How does a protein grip a surface that is partly polar and partly greasy? The site considered here, on a bacterial cytochrome c domain-containing protein, spreads histidines and charged side chains across helices and loops, interleaved with valines, methionines and glycines. A binder must cover nonpolar surface while finding partners for the polar groups it shields from water. Ours is a nanobody of 123 residues. Every structure and binding effect below, however plausible, is computed rather than measured.

Target sequence: MLRQIFKHISKLFSLLVLTSLLACTNQSEPALQQSVTAPNKPVNYQRWYTTQQVEQGQALYTQYCQACHLANAKGTQSWKKRLEDGSFPPPPLNGTAHAWHHSLEVLMRVIHQGGIPMGGRMPAFGETLSDDEKRAVIAYFQSFWPDEIYQKWAQMNAR

Starting nanobody: QVQLVESGGGLVQAGGSLRLSCAASESIFSSYSMGWFRQAPGPEREFVATIFWGNGFTYYRNSVKGRFTISRDNAKNTVYLQMNNMKPEDTAVYYCAAADDFLIEDPEEVDYWGQGTQVTVSS

In silico complex, binder last:
């Protein structure tokens, strides 16, 4: 009897640990995906990140980001519609929304401080993720960006 | 049809101060983040400062931090750029900008541009 109770407690504890990653449970709508055709630019920028950073970023994204920004960084479908509290749902990070308009510095800052200073619901990860881990998460979601979108971003980011 | 109107440009000595104004239509001011870009001789408009329409969150280009301050006057639907301790490298045409994002740093994201106001800093 005591051994069965201990096994059920262990299973419930594992289930509770998985459920504690649902900090963004208010995010229920699928992301709207858009294809973006960027203007042709003469400079060809190499991707700043390595395959290792993308692989590390995938693991971190799955653990900390995917519950809200969804699989493959697709975000919520109606992300432009404010929620009842006036905040925005988690947007796509796959290059179909606003993320590619922001420098690496700003992307790092948003992960560090979260969205609350800007009226959003995204938690701060500055106490949870190192700077290298934040860069790895960015590398992962940038890996979905079409080359045309990445080139426009890299040109803006280099200024 | 005019959505954004800049004013306050001119000539200033190095170390001096100047304040730019951008009057916006009510619909832009209430729903769009606003900011300032500048264009010196060269190919592209450079981000200077932005202010979020909601809670007034601000973000600055590093080279102007501590010298420039962006602010809003909700009664006048106007955004200001206070420029202190000005340097010759601040010489540019300054453009007011508005976009549907929490902050603006990419000129390709800008939905509305002002016509620009010249700022010249003499050494």
């Amino acid at each position: 009897m005591l051994r069965q109770i201990f096994k059920h407690i262990s299973k419930l504890f594992s289930l509770l640990v998985l459920t504690s990653l649902l900090a963004c449970t208010n995010q229920s709508e699928p992301a709207l995906q858009q294809s973006v055709t960027a203007p042709n630019k003469p400079v060809n920028y190499q991707r700043w990140y390595t395959t290792q950073q993308v692989e590390q970023g995938q693991a971190l994204y799955t653990q900390y980001c995917q519950a809200c920004h969804l699989a493959n960084a697709k975000g919520t479908q109606s992300w432009k519609k404010r929620l009842e509290d006036g905040s925005f749902p988690p947007p796509p990070l796959n290059g179909t929304a606003h993320a590619w308009h922001h420098s690496l510095e700003v992307l790092m800052r948003v992960i560090h401080q979260g969205g609350i200073p800007m009226g959003g619901r995204m938690p701060a990860f500055g106490e949870t993720l190192s700077d290298d881990e934040k860069r790895a998460v960015i590398a992962y979601f940038q890996s979905f960006w079409p080359d045309e979108i990445y080139q426009k971003w890299a040109q803006m980011n280099a200024r | 049809q005019v959505q954004l109107v800049e004013s306050g440009g001119g000539l200033v000595q190095a170390g001096g101060s100047l304040r730019l104004s951008c009057a916006a239509s009510e619909s832009i001011f209430s729903s769009y983040s606003m900011g300032w870009f500048r264009q010196a001789p060269g190919p592209e408009r450079e981000f200077v400062a932005t202010i979020f329409w909601g809670n007034g969150f601000t973000y600055y280009r590093n080279s102007v931090k501590g010298r420039f301050t962006i602010s809003r006057d909700n009664a006048k639907n106007t955004v200001y750029l206070q420029m202190n301790n000005m340097k010759p490298e601040d010489t540019a045409v300054y453009y007011c900008a508005a976009a549907d994002d929490f902050l603006i740093e990419d000129p390709e994201e800008v939905d509305y541009w002002g016509q620009g106001t010249q700022v010249t800093v003499s050494s």

Residues are numbered sequentially along each chain, not by an antibody scheme. Every edit is to the nanobody, and each design is built from and compared with the incumbent, the best design so far.

## Design 1: W53Q/F102V

It seems from the prediction that the W53Q/F102V variant binds about as strongly as the incumbent, which stays in place. In CDR2, Trp53 rests against target Arg82, which glutamine only grazes. In CDR3, Phe102 spans the target's His102, Val106, Val110 and Met118, whereas valine reaches only Met118. Binder Phe57 also loses touch with target Arg109. The contacts do not explain why these losses cost so little.

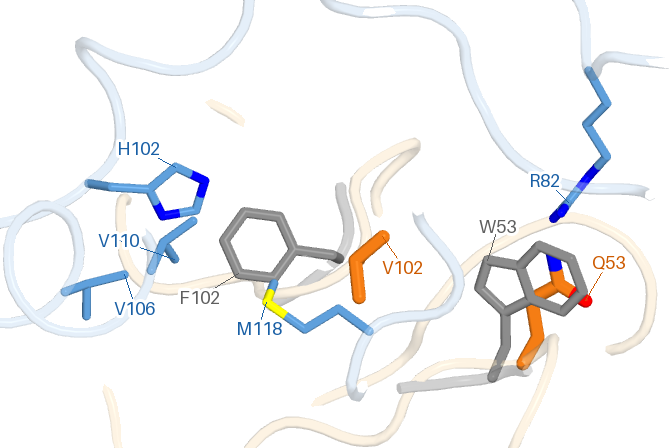
W53Q/F102V near target Arg82, His102, Val106, Val110 and Met118, with old side chains gray, new ones orange and target residues blue. Dashes in these pictures mark polar contacts in a single prediction; the description keeps to bonds found in a majority of the models.

## Design 2: E105T/E108S

For E105T/E108S, the model expects binding to fall steeply. In the incumbent's CDR3, Glu105 hydrogen-bonds to target His102 and Ser103, including the serine's backbone, while Glu108 forms a salt bridge with target Lys152. The variant cannot be placed reliably. Short, neutral side chains probably lack the reach and charge for these interactions, though the edits cannot be judged separately.

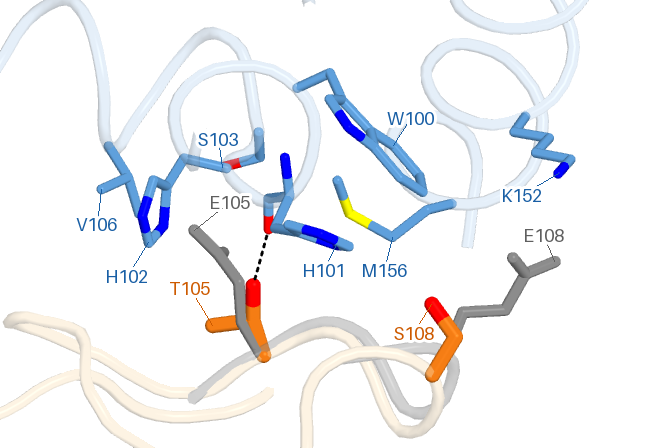
E105T/E108S with target His101, His102, Ser103, Val106 and Lys152.

## Design 3: N55I/E108W

By the model's reckoning, the N55I/E108W variant is a far weaker binder than the incumbent. Asn55, in CDR2, donates a hydrogen bond to the backbone of target Pro117, which an isoleucine side chain cannot do. Tryptophan removes the charge that pairs Glu108 with target Lys152. No dependable binding geometry emerges, and either edit could be responsible.

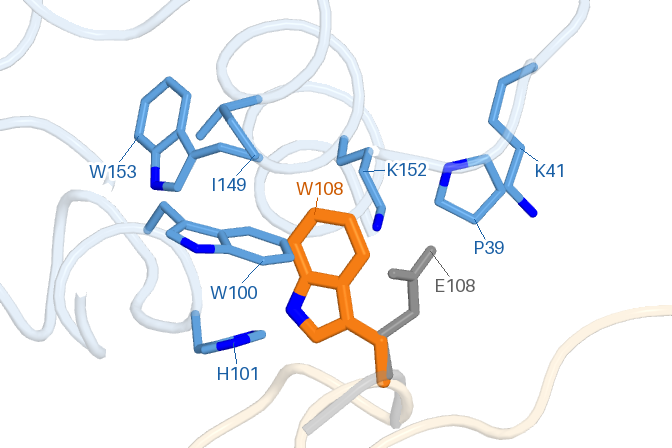
E108W laid onto the incumbent's pose, near target Trp100, His101, Lys152 and Trp153.

## Design 4: Y59K

With Y59K, predicted binding weakens sharply. Tyr59, in CDR2, hydrogen-bonds to the target's Glu105 and leans against its Val106. Lysine might seem a natural partner for glutamate, but the model finds no convincing complex. Losing the flat ring, and bringing a positive charge near target Arg109, may outweigh any attraction.

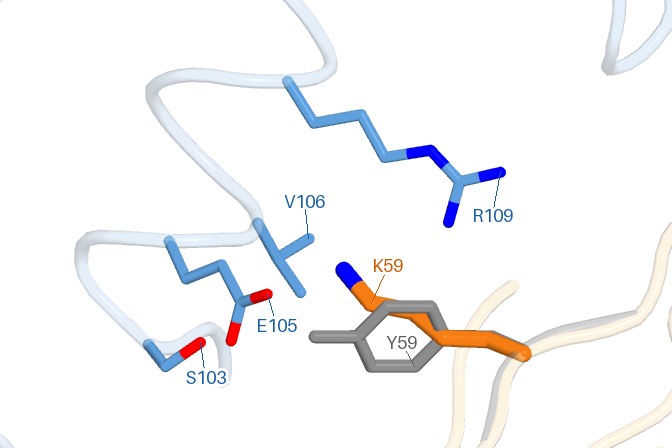
Y59K laid onto the incumbent's pose, near target Ser103, Glu105, Val106 and Arg109.

## Design 5: S31W/F52T

The S31W/F52T variant seems, in the model, to bind more strongly than the incumbent, and it takes over. Ser31, in CDR1, has no consistent contact with the target. Trp31 lies against target Arg82 and Gly86, and its backbone hydrogen-bonds to that arginine. In CDR2, Thr52 keeps the contact that phenylalanine makes with target Met118, and neighboring Trp53 now meets target Gly119.

Glycine leaves the backbone exposed, offering a broad ring somewhere to settle. This suggests a benefit from Trp31, although neither edit is tried alone.

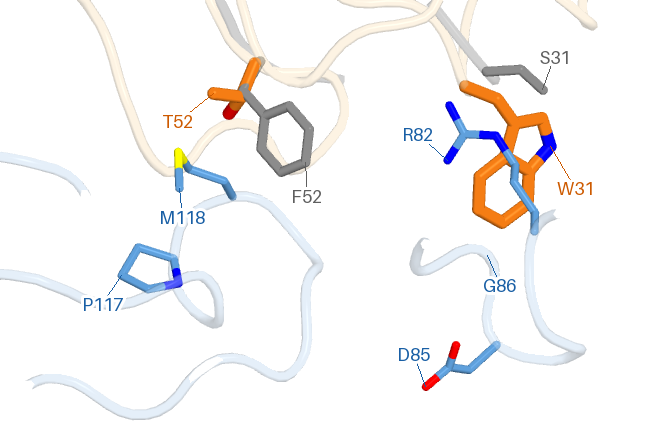
S31W/F52T near target Arg82, Gly86 and Met118, with the old binder laid onto the new pose.

## Design 6: D106T

For D106T, the model expects a large fall in binding. Asp106, in CDR3, hydrogen-bonds to target His101 and touches target Met156. Threonine keeps the bond but loses the methionine. Elsewhere, binder Asp101 loses its hydrogen bond to target His102 and binder Glu105 fits less closely against target Ser103, to which binder Tyr59 gains a bond. The aspartate's shape or charge may help position the whole loop.

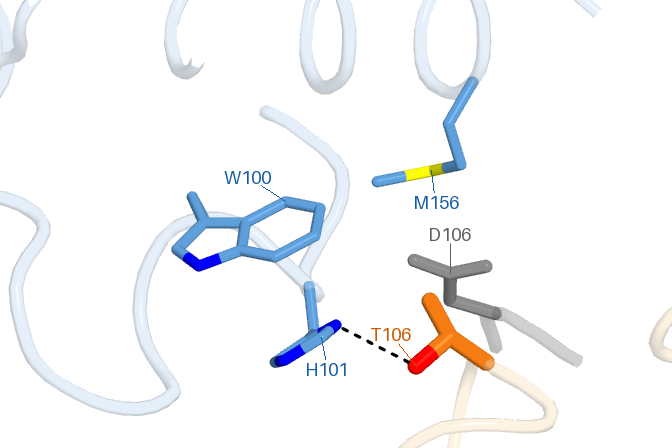
D106T with target Trp100, His101 and Met156.

## Design 7: L103S

By the model's reckoning, the L103S variant binds far more weakly than the incumbent. Leu103, in CDR3, only brushes target His102 and Val106, yet with serine there the complex becomes uncertain. Such light contacts do not explain so large a loss; leucine may also support the loop's shape.

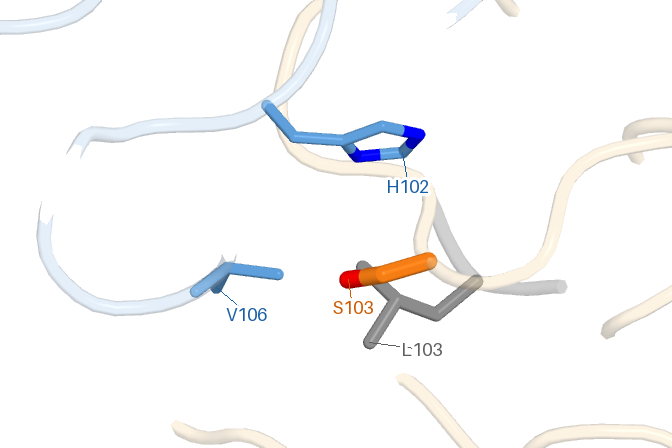
L103S laid onto the incumbent's pose, beside target His102 and Val106.

## Design 8: E108M

With E108M, computed binding weakens greatly. In this incumbent, Glu108 merely skirts target Trp100, His101 and Lys152. Methionine finds no lasting contact, the nanobody shifts, and the backbone of binder Thr58 loses a hydrogen bond to target Arg109. As with the earlier serine and tryptophan, a negative charge is removed, so attraction to Lys152 may matter even without a close salt bridge.

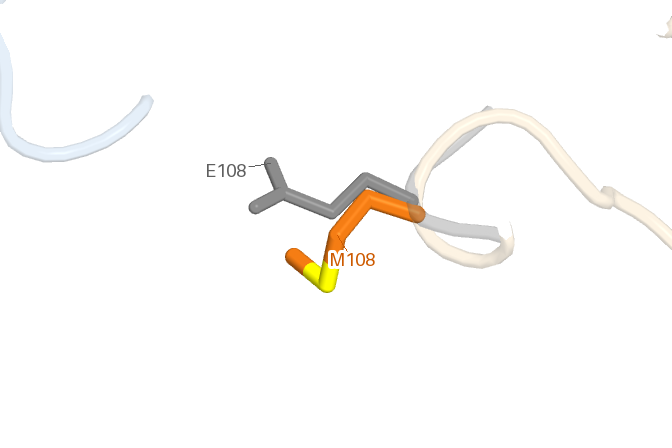
E108M with the old binder laid onto the new pose and no target residue close enough to draw.

## Design 9: W53R

It seems from the prediction that the W53R variant binds much less strongly than the incumbent. Trp53 now covers target Gly86 and Gly119, and the arginine variant has no trustworthy placement. Glutamine was tolerated here, albeit in another background and alongside another edit, so loss of the ring may not be the whole cause. Repulsion from target Arg82 is a plausible contributor.

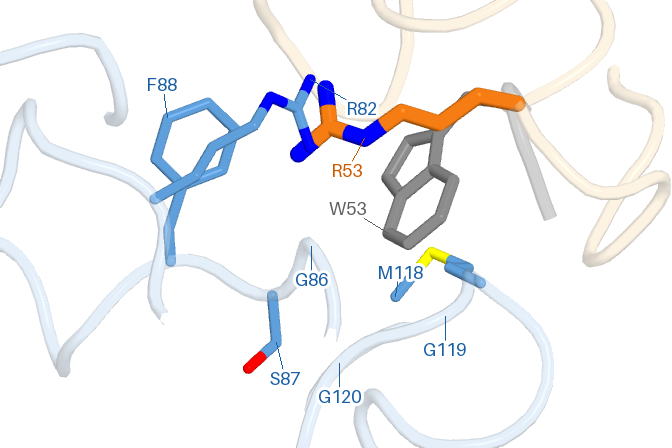
W53R laid onto the incumbent's pose, near target Arg82, Gly86, Met118 and Gly119.

## Design 10: E105D

For E105D, the model expects binding to drop steeply. Aspartate retains the hydrogen bond to target His102 but loses glutamate's bonds to target Ser103 and its contact with target Val106. Binder Thr58 also loses its backbone bond to target Arg109, and framework Lys65 comes close to that like-charged residue. The edit preserves charge and removes just one methylene, so reach appears to be what this position needs.

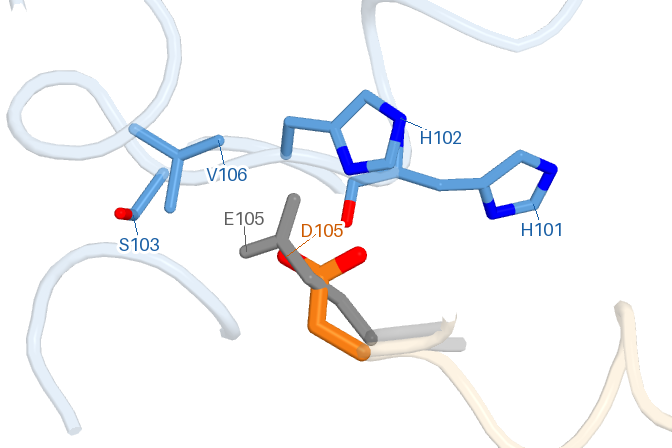
E105D near target His101, His102, Ser103 and Val106, with the old binder laid onto the new pose.

## Design 11: F29S/N55A

By the model's reckoning, the F29S/N55A variant is a stronger binder, and it becomes the incumbent. Position 29, in CDR1, makes no persistent target contact with either side chain. Asn55 by now hardly reaches target Pro117, whereas Ala55 sits against target Met118. Binder Trp31 extends its contacts to target Ser87 and Gly119, while Thr52 releases Met118 and Trp53 releases Gly119.

Trading an underused polar group for a methyl may suit the methionine, but the gain could also come from F29S repositioning CDR1.

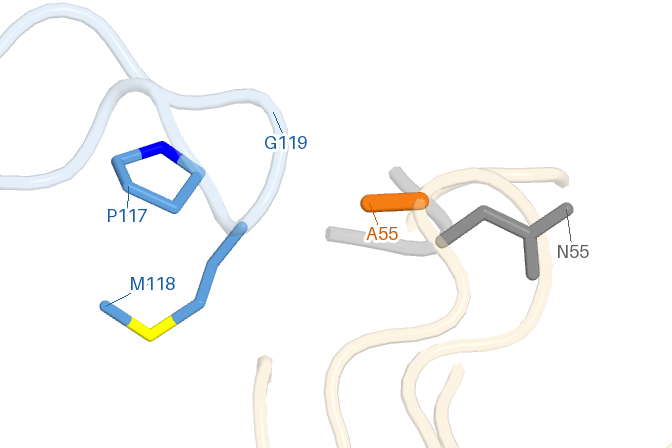
N55A with target Pro117, Met118 and Gly119.

## Design 12: D101F/E109D

With D101F/E109D, predicted binding weakens severely. Both positions lie in CDR3 and face histidines. Asp101 rests against target His98 and hydrogen-bonds to target His102; Glu109 bonds to His98 and lies along target His101. The variant yields no reliable complex. Removing one carboxylate and drawing back the other probably disrupts this network, though their shares are unknown.

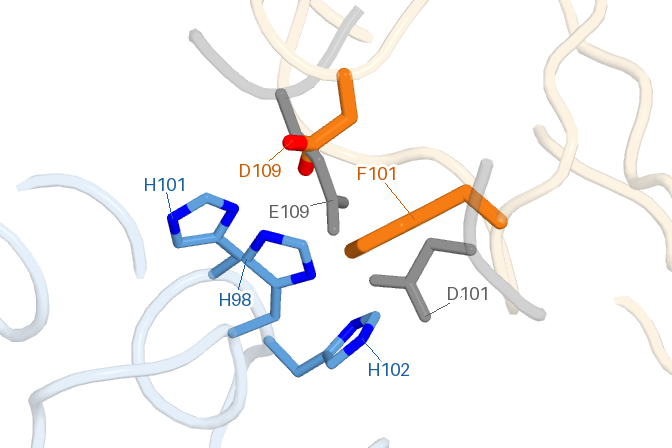
D101F/E109D with target His98, His101 and His102.

## Design 13: L103S

In this newer background, the L103S variant seems to bind less strongly than the incumbent, though the predicted loss is milder than before. Leu103 now sits against target Val106, while serine only grazes target His102. Binder Glu105 loses close packing with target Ser103, and binder Tyr59 gains a hydrogen bond to it. Both results fit a nonpolar side chain that helps seat CDR3.

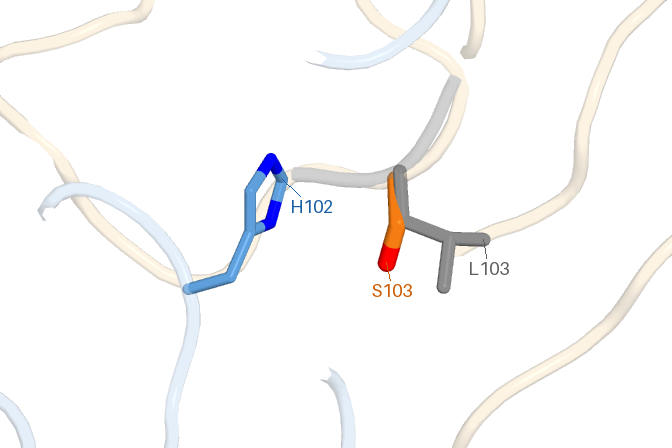
L103S beside target His102, with the old binder laid onto the new pose.

## Design 14: F102Q/L103M

For F102Q/L103M, the model expects binding to fall a long way. Met103 preserves leucine's contact with target Val106. Gln102 keeps target Met118 but gives up His102, Val106 and Val110, and binder Trp31 slips off target Gly119. Valine lost the same contacts in design 1 without an overall penalty, so glutamine's polarity in a greasy patch is a likelier culprit than size alone. Met103 may also contribute.

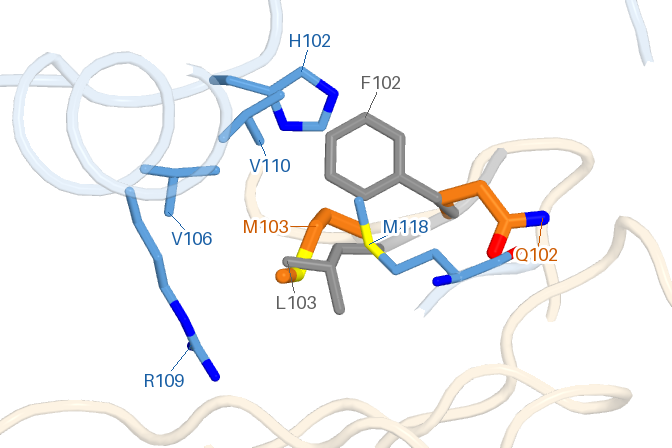
F102Q/L103M with target His102, Val106, Val110 and Met118.

## Design 15: F57Y

By the model's reckoning, the F57Y variant is a stronger binder than the incumbent, and replaces it. Phe57, in CDR2, lies across target Gln113, Pro117 and Met118. Tyrosine keeps those contacts and adds hydrogen bonds to target Arg109 and Gln113. Elsewhere, binder Glu108 regains its salt bridge with target Lys152, while binder Phe102 loses contact with target Val106. The added hydroxyl probably pays because it finds polar partners without sacrificing the ring's fit.

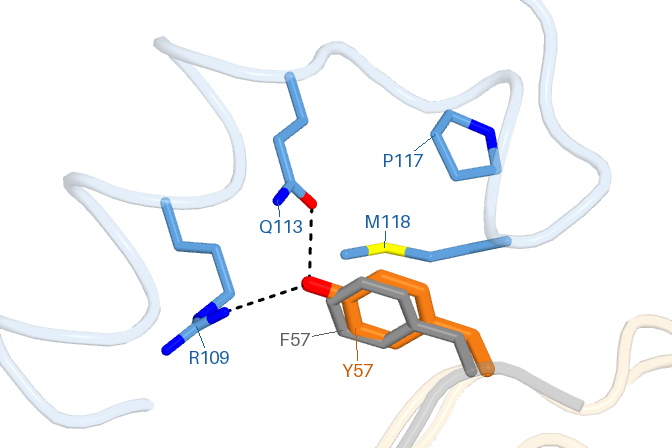
F57Y with target Arg109, Gln113, Pro117 and Met118.

## Design 16: Y59K/P107L

With Y59K/P107L, modelled binding weakens drastically, and no credible complex forms. Tyr59 hydrogen-bonds to the target's Glu105 and lies against its Val106 and Arg109. Pro107, in CDR3, only skims target Arg159, though its rigidity may shape the loop. Y59K alone carried a large penalty earlier and could suffice here, leaving the effect of P107L unknown.

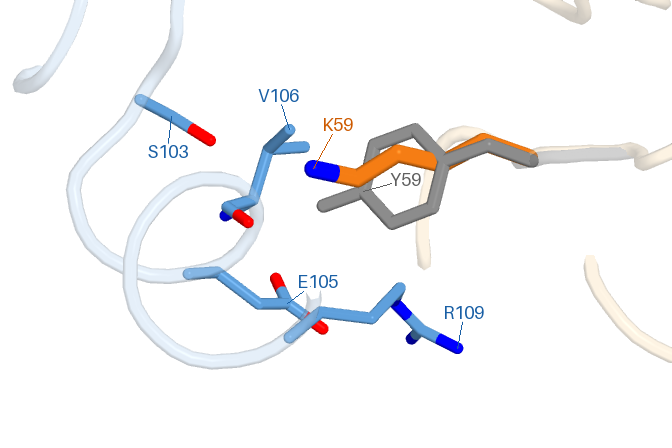
Y59K laid onto the incumbent's pose, with target Ser103, Glu105, Val106 and Arg109.

## What the target wants

The best design overall is design 15, carrying F29S/S31W/F52T/N55A/F57Y. It is predicted to bind far more strongly than the starting nanobody, and its interface is modelled with confidence.

Final nanobody: QVQLVESGGGLVQAGGSLRLSCAASESISSWYSMGWFRQAPGPEREFVATITWGAGYTYYRNSVKGRFTISRDNAKNTVYLQMNNMKPEDTAVYYCAAADDFLIEDPEEVDYWGQGTQVTVSS

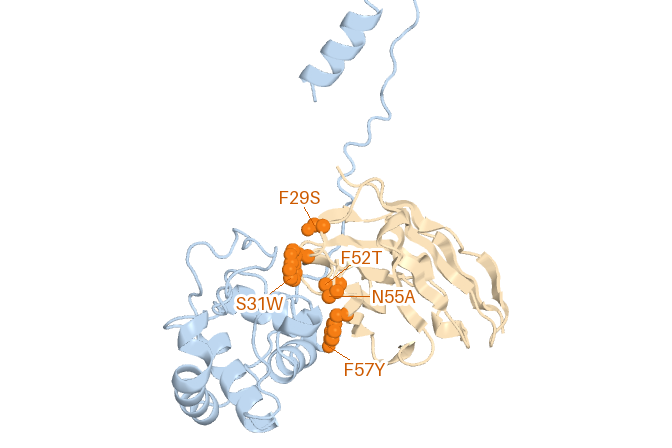
The final complex, with the target pale blue, the binder pale orange and side chains that differ from the start as orange spheres.

The predictions favor an acidic CDR3 facing the target's histidines. Binder Asp101, Glu105, Asp106 and Glu109 engage the stretch from target His98 to Ser103, and position 105 needs glutamate's full length. Around them, binder Asp100, Glu108 and framework Glu44 pair with target Arg82, Lys152 and Arg159, respectively, although edits probe only Glu108.

They also favor nonpolar side chains at binder positions 102 and 103, and aromatic ones in CDR1 and CDR2: tryptophan at 31 against the target's glycine-rich loops, and tyrosines at 57 and 59, where a ring and a hydroxyl both find partners. Alanine at 55 suits target Met118, though it is supported only as part of a pair of edits.

The predictions argue against shortening or neutralizing the edited CDR3 acids, placing polar side chains at 102 or 103, and adding positive charge at 53 or 59, near the target's arginines. Even lightly touching residues deserve caution, since replacing Leu103 or Glu108 carries a large predicted cost that their contacts alone would not suggest.